Scientist: The target is the Panacea domain-containing protein from Leuconostoc suionicum: MTKIDTTSRNYNVMDIANFIVDSLNKKNTPISNLLLQKVLYYVYVDFLATKQIKLFNDPIEKWPYGPVIREVYYSFKSNGSSPILSTETVTIDESEKKETDIELFGMYFRSFDSKRFEDDANDLDLKEIREVSEKLAQDYNNSPFKLVDITHKEPMWKNHKIEIENRTWNLPYSDDELIKYFSGSTHRPWQKQ

The starting design is a 63-residue minibinder: MRLRFIFIEKNLVVDLVDEGDKFFLRLAKIEDESNPKEFEISKSNIKKQIREIFEEEGFELIL

In silico complex, binder last:
């Protein structure tokens, strides 16, 4: 495989995160912030490696407990280790200004509206996001550190373990590394093995 | 009720907490929320009061 063309969806990552939270809450399987980060990572990887779709542009970073998206992490951080029971505000850019519920210091924010998001989003994307998130929640919600351990064994994280544990910042996952590693279906915890 | 606003590039978390007759504004570093600063805000002229708090506290809000 010499070059892979990908299609960008350009979803707002907070919309995706809120959709996962809302969808899992409706299934009575709320998840922690720790597990949400791993779910988002594997949702992203599923679209990238199996569908050639780049779901969002926000970087996924290598943290001590595995992959993390900073904005999502801090948005849900007040829950601590407890299950997330509510959605959070969505930061939007100026092009979406008319959807703003509140403007604060030149930044634009709205609440998450699940019906509006589901009406605007691609139906097949939403189906896939639900399937991946539900599978991982079912398998790991009672043992989220098992999924963390799986991420630690992936070469993209493992090869940087010393840097990560020494708190080196700005260590993003690259799309090329993710595509290469996850082209093998045996590496995919969100699928049947 | 609590609304949370994340300013990644400014290393800032802002929580707006509804306490009935007043809001409380809670400002913290995004990476260390253990020492927040809290301010009482009346529910009128909210944007102006928040701007004044940020200016007094030395937070830069230039966008």

Where do they meet?

Colleague: The binder's first strand runs across the site. Its F5 and F7 lie against a hydrophobic patch formed by the target's I102, L104, F105, M107 and F109. Its R4, I6 and the following loop residue I8 face a helical stretch carrying the target's R70, E71, Y74 and S75. All structures and binding outcomes here are computed predictions, not measurements. Each variant is compared with the reference, the best design so far.

Scientist: What does I30->Y + R51->D do?

Colleague: It is predicted to bind far worse. The binder's loop residue I30 rests against the target's Y74, while R51, in the helix, only grazes the target's F105. The variant has no reliable pose. Tyrosine may be too bulky beside Y74, but either mutation could be responsible.

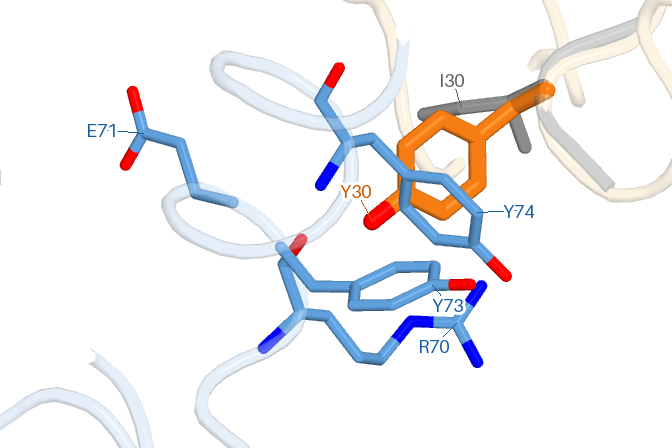
I30->Y overlaid on the earlier pose near the target's R70, E71, Y73 and Y74, with the old side chain gray, the new one orange and target residues blue. Here and below, any dashes link polar atoms that lie close in one sampled model; the text follows the consensus of the predictions, so the two can differ.

Scientist: And L3->M + I6->V, both in the first strand?

Colleague: That pair is predicted to improve binding and becomes the reference. Methionine brushes the target's T89 as leucine did, and the smaller valine still sits against the target's Y74 and S75. The binder's I50 and L63 actually lose contact with the target's F105, so the contacts don't explain the gain.

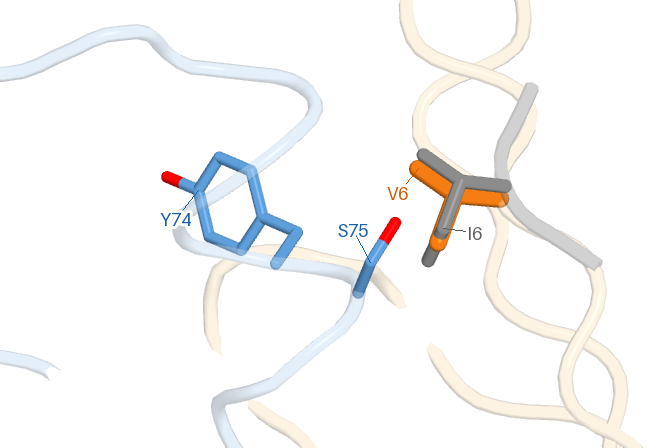
I6->V beside the target's Y74 and S75.

Scientist: How about I8->D + I30->M + L63->D?

Colleague: It ranks worse. The binder's I8 lies against the target's R70, E71 and Y74, whereas aspartate keeps only R70, forming a salt bridge. Methionine still meets Y74, and position 63, at the binder's end, has no lasting contact either way. The binder's E33 also gains a salt bridge to the target's K77. The new charge pairs may not repay the lost nonpolar contact.

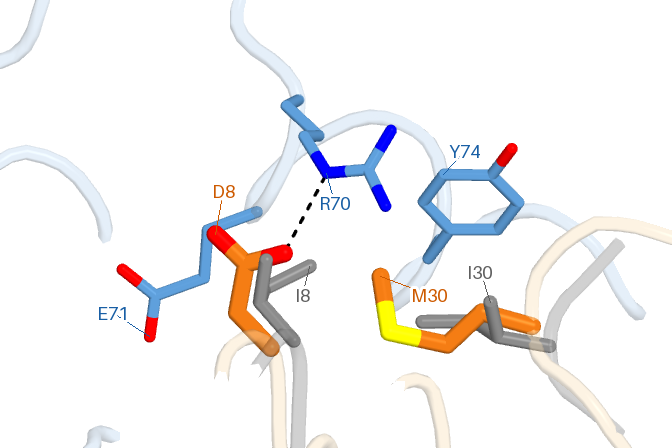
I8->D and I30->M with the target's R70, E71 and Y74.

Scientist: What happens with F5->W + L61->M?

Colleague: Affinity is expected to drop, and the pose becomes uncertain. The binder's F5 nestles against the target's I102, L104 and F109, where tryptophan's larger ring system may not fit. The binder's loop residue L61 only skims the target's F105, making position 5 the likelier cause.

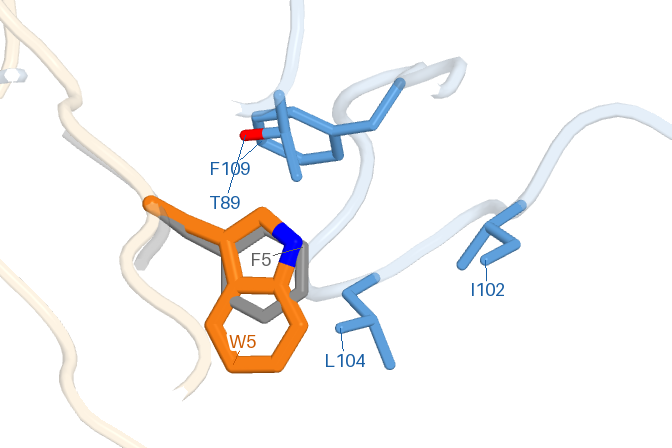
F5->W among the target's T89, I102, L104 and F109.

Scientist: And R2->Y + L63->D?

Colleague: This is predicted to impair binding. The binder's R2, early in the first strand, forms a salt bridge with the target's E88. Tyrosine gives that up for a glancing touch on the target's S78. Position 63 stays clear, but L63->D appears in both this variant and the earlier triple, so it could share the blame.

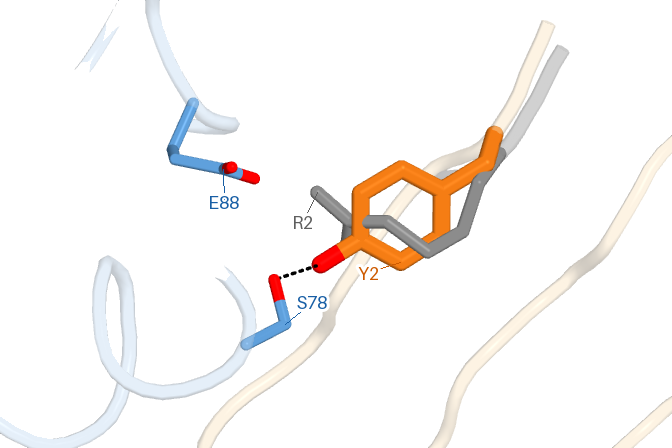
R2->Y near the target's S78 and E88.

Scientist: What about R2->G + I8->Y?

Colleague: It ranks far worse, with no dependable pose. Glycine cannot reach the target's E88 and tends to loosen a strand. Tyrosine puts a large ring where the binder's I8 fits against the target's R70, E71 and Y74. Either could disrupt docking.

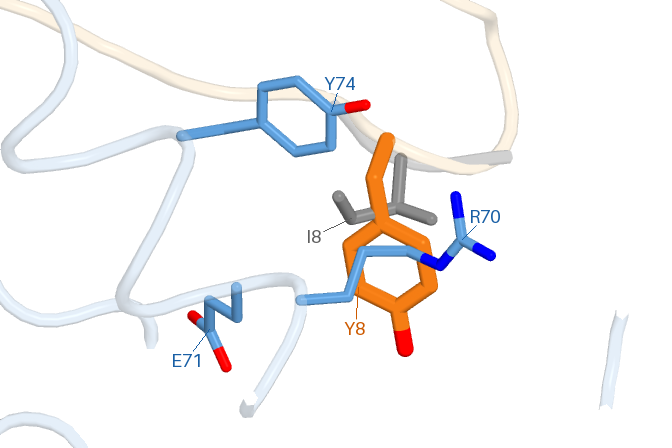
I8->Y beside the target's R70, E71 and Y74.

Scientist: How does L27->V + I30->L fare?

Colleague: It is expected to enhance affinity, and both mutations join the reference. The binder's position 27, in the third strand, has no persistent target contact before or after. Leucine at 30 meets the target's Y74 as isoleucine did. Branching farther from the backbone might suit that ring, or valine might help the fold, but the contacts can't distinguish these ideas.

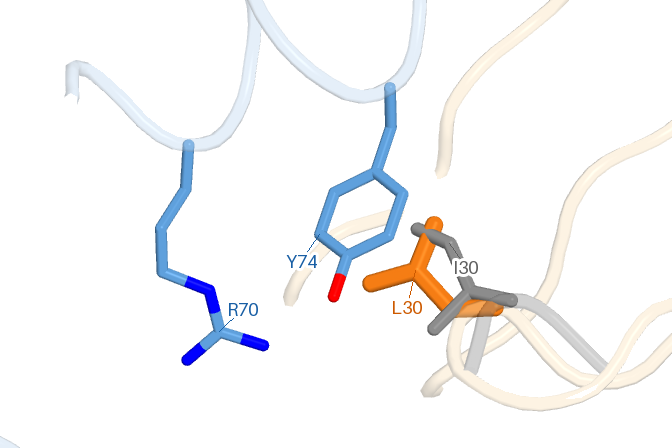
I30->L with the target's R70 and Y74.

Scientist: And L30->F + E31->L in the same loop?

Colleague: Predicted binding is far worse, and the binder cannot be placed with confidence. Leucine at 31 removes the binder's salt bridge to the target's R70, while phenylalanine adds bulk against the target's Y74. Both aromatics tried at 30 accompany large losses, which suggests crowding, though neither comes alone.

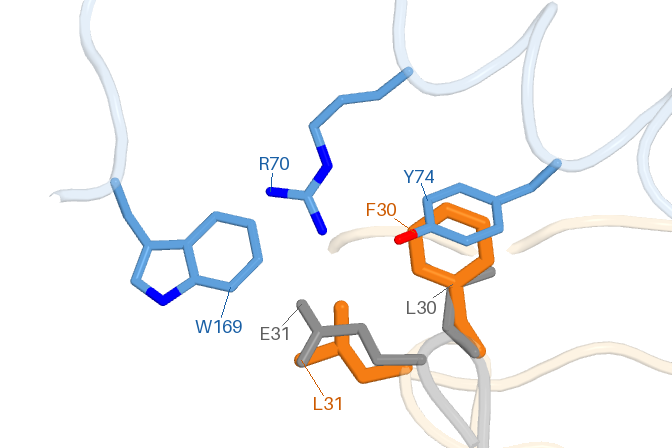
L30->F and E31->L overlaid on the earlier pose near the target's R70, Y74 and W169.

Scientist: What does R4->L + F54->Y give?

Colleague: A large expected reduction in affinity, with no trustworthy pose. The binder's R4 hydrogen-bonds to the backbone of the target's Y74, lies against S75 and uses its own backbone to bond with T89. Leucine could keep a backbone bond, but its side chain cannot donate one. Tyrosine also adds a hydroxyl where the binder's helical F54 meets the target's nonpolar F105.

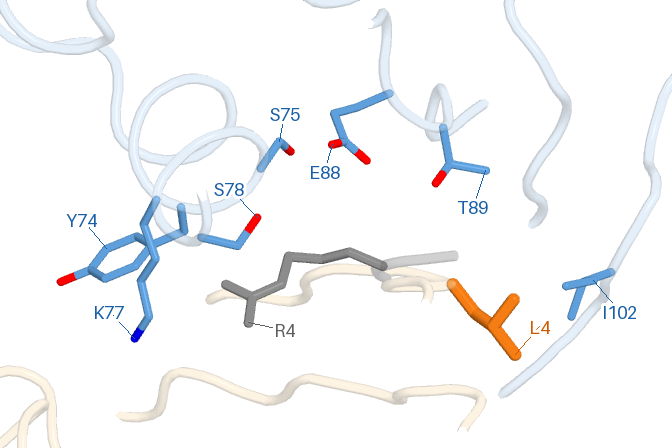
R4->L amid the target's Y74, S75, K77, S78, E88, T89 and I102.

Scientist: Then R2->A + F54->L?

Colleague: It ranks about the same, so the reference stays. Alanine gives up the salt bridge to the target's E88 and a hydrogen bond to S78, and the binder's I8 loses the target's E71. Leucine at 54 keeps the target's F105 and adds L104. Either that compensates, or the binder's R2 matters less than its contacts suggest.

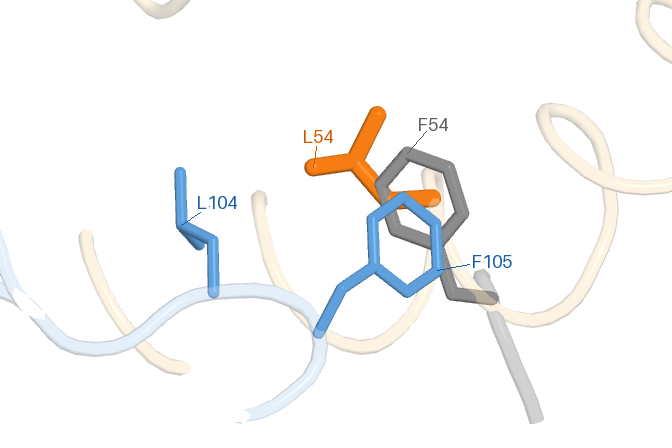
F54->L beside the target's L104 and F105.

Scientist: How about I8->L + L12->F + E55->R?

Colleague: The variant is predicted to bind better and becomes the reference. Leucine at 8 preserves contact with the target's R70 and E71. In the binder's second strand, phenylalanine at 12 reaches the target's F105, which leucine did not steadily touch. Helix position 55 stays off the target. The new aromatic contact is a plausible cause, though it isn't isolated.

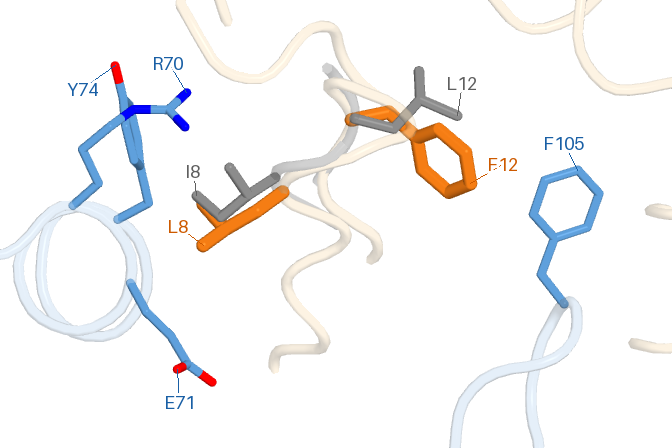
I8->L and L12->F with the target's R70, E71, Y74 and F105.

Scientist: What comes of R4->F + F7->Y?

Colleague: It ranks far worse and yields no credible pose. Phenylalanine at 4 cannot supply arginine's hydrogen bond to the backbone of the target's Y74. The binder's F7 sits among the target's L104, F105, M107 and F109, where a tyrosine hydroxyl could be buried without a partner.

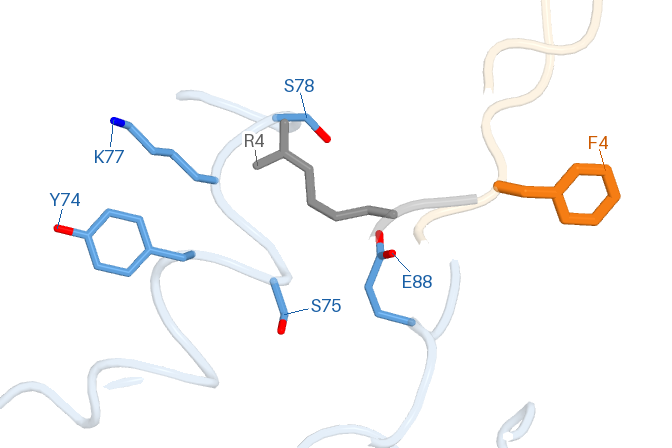
R4->F overlaid on the earlier pose near the target's Y74, S75, K77, S78 and E88.

Scientist: And F7->V + K10->A?

Colleague: That is expected to reduce affinity. Valine keeps the target's M107 but loses L104, F105 and F109. Alanine drops the faint contact between the binder's loop residue K10 and F105, although the binder's L63 regains that ring. Being hydrophobic seems insufficient at 7, where the side chain probably needs enough size to span the patch.

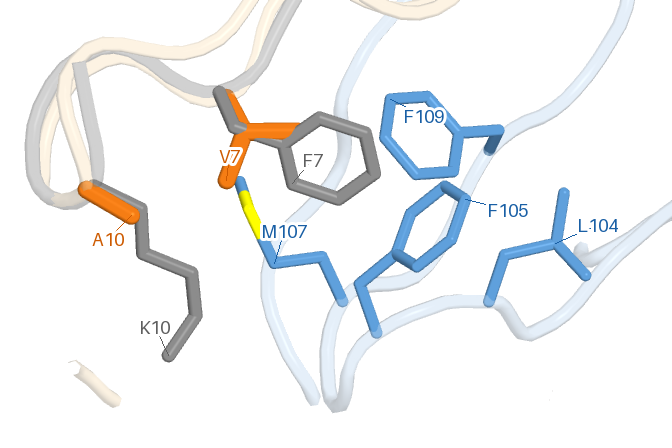
F7->V facing the target's L104, F105, M107 and F109.

Scientist: What about F5->Y + L8->N + E31->R?

Colleague: It is predicted to impair binding severely, leaving the pose unresolved. Tyrosine brings a hydroxyl to where the binder's F5 meets the target's T89, I102, L104 and F109. Asparagine replaces a nonpolar contact with the target's R70 and E71, and arginine at 31 turns the attraction to R70 into likely repulsion. Any of these could contribute.

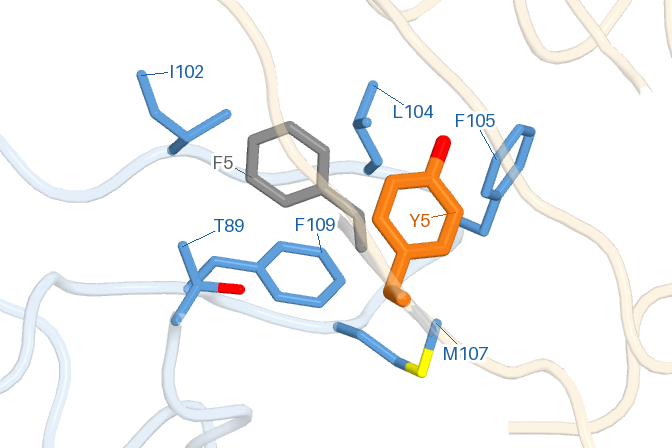
F5->Y among the target's T89, I102, L104, F105, M107 and F109.

Scientist: How does F7->K + E31->D compare?

Colleague: It ranks far worse. Lysine brings a charge to the target's hydrophobic patch and retains only M107, while the binder's F12 loses the target's F105. Aspartate at 31 keeps the negative charge but loses the salt bridge to the target's R70, perhaps because it is shorter.

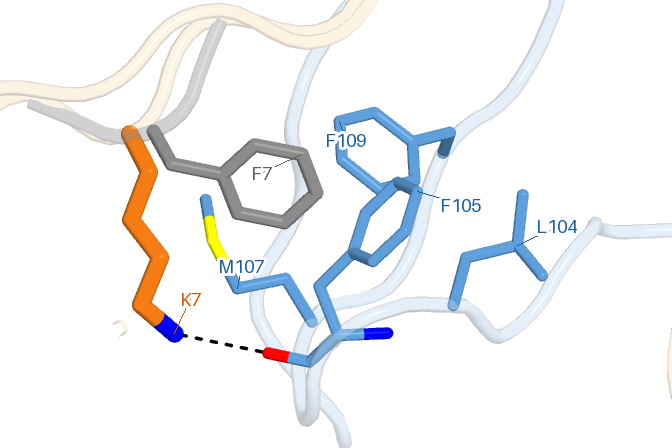
F7->K facing the target's L104, F105, M107 and F109.

Scientist: And R51->E + E60->D?

Colleague: This is predicted to improve binding, so both are carried forward. The binder's R51 has no stable contact, and glutamate there lands near the target's E103, an unfavorable pairing on its face. Loop position 60 stays off the target. However, the binder's K47 now lies against E103 and forms a salt bridge with it, and its M3 settles onto the target's T89. Those indirect gains may outweigh the repulsion.

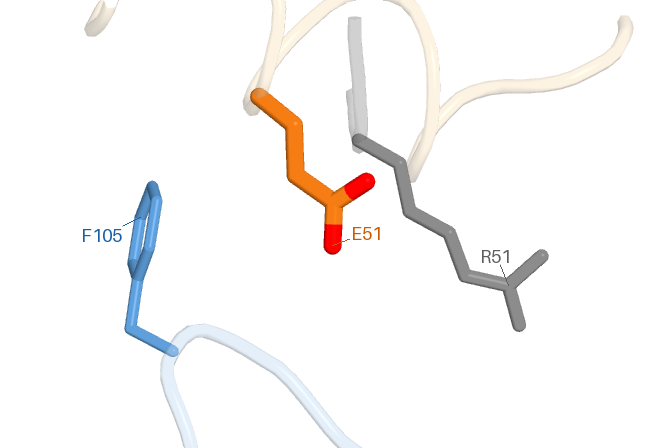
R51->E near the target's F105.

Scientist: What does V14->I + K37->L do?

Colleague: Predicted binding is essentially unchanged, and the reference is kept. Isoleucine in the binder's second strand newly reaches the target's F105, as does the binder's L63, while position 37, in the fourth strand, stays away. But the binder's F12 loses F105, its M3 loses the target's T89, and its R2 loses the hydrogen bond to the target's S78. Gains and losses appear to cancel.

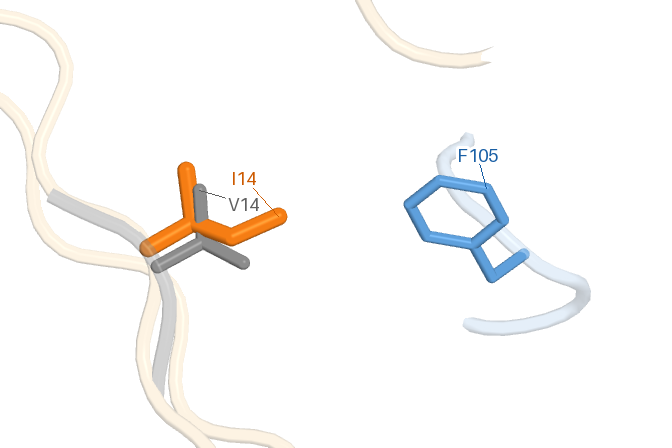
V14->I beside the target's F105.

Scientist: Which design is best overall?

Colleague: The current reference, which ranks far better than the start and has a confidently predicted interface. It carries L3->M + I6->V + I8->L + L12->F + L27->V + I30->L + R51->E + E55->R + E60->D.

Its sequence is: MRMRFVFLEKNFVVDLVDEGDKFFLRVAKLEDESNPKEFEISKSNIKKQIEEIFREEGFDLIL

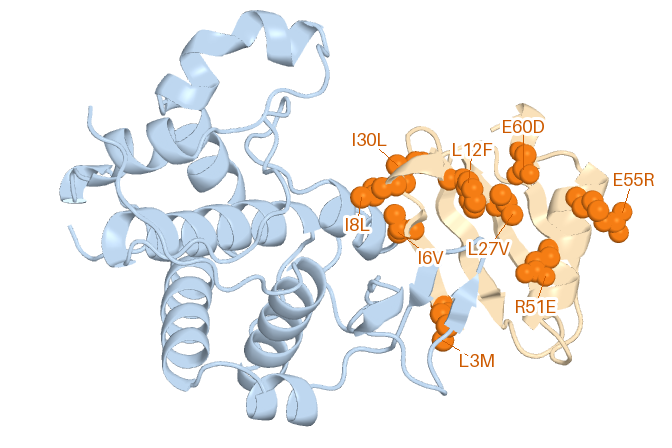
The whole final complex, with the target pale blue, the binder pale orange and side chains that differ from the start as orange spheres.

Scientist: So what does this target want from a binder?

Colleague: The predictions favor phenylalanines at binder positions 5 and 7 on the target's hydrophobic patch, with the binder's F12, I50 and F54 gathered around the target's F105. Leucine also seems acceptable at 54. Toward the target's helical stretch, they favor arginine at 4 for hydrogen bonding and moderate aliphatic side chains: valine at 6, leucine at 8 and 30.

At the edges, the best model pairs the binder's R2, E33 and K47 with the target's E88, K77 and E103, respectively, though R2 may be dispensable. The binder's E31 seems worth keeping, since every variant replacing it ranks far worse, although its salt bridge to the target's R70 is absent from the final model.

The predictions disfavor aromatics at 4, 8 and 30, leucine at 4, polar side chains at 8, extra bulk or a hydroxyl at 5, and a small, charged or hydroxyl-bearing side chain at 7. Because every variant combines mutations, each of these preferences remains an inference.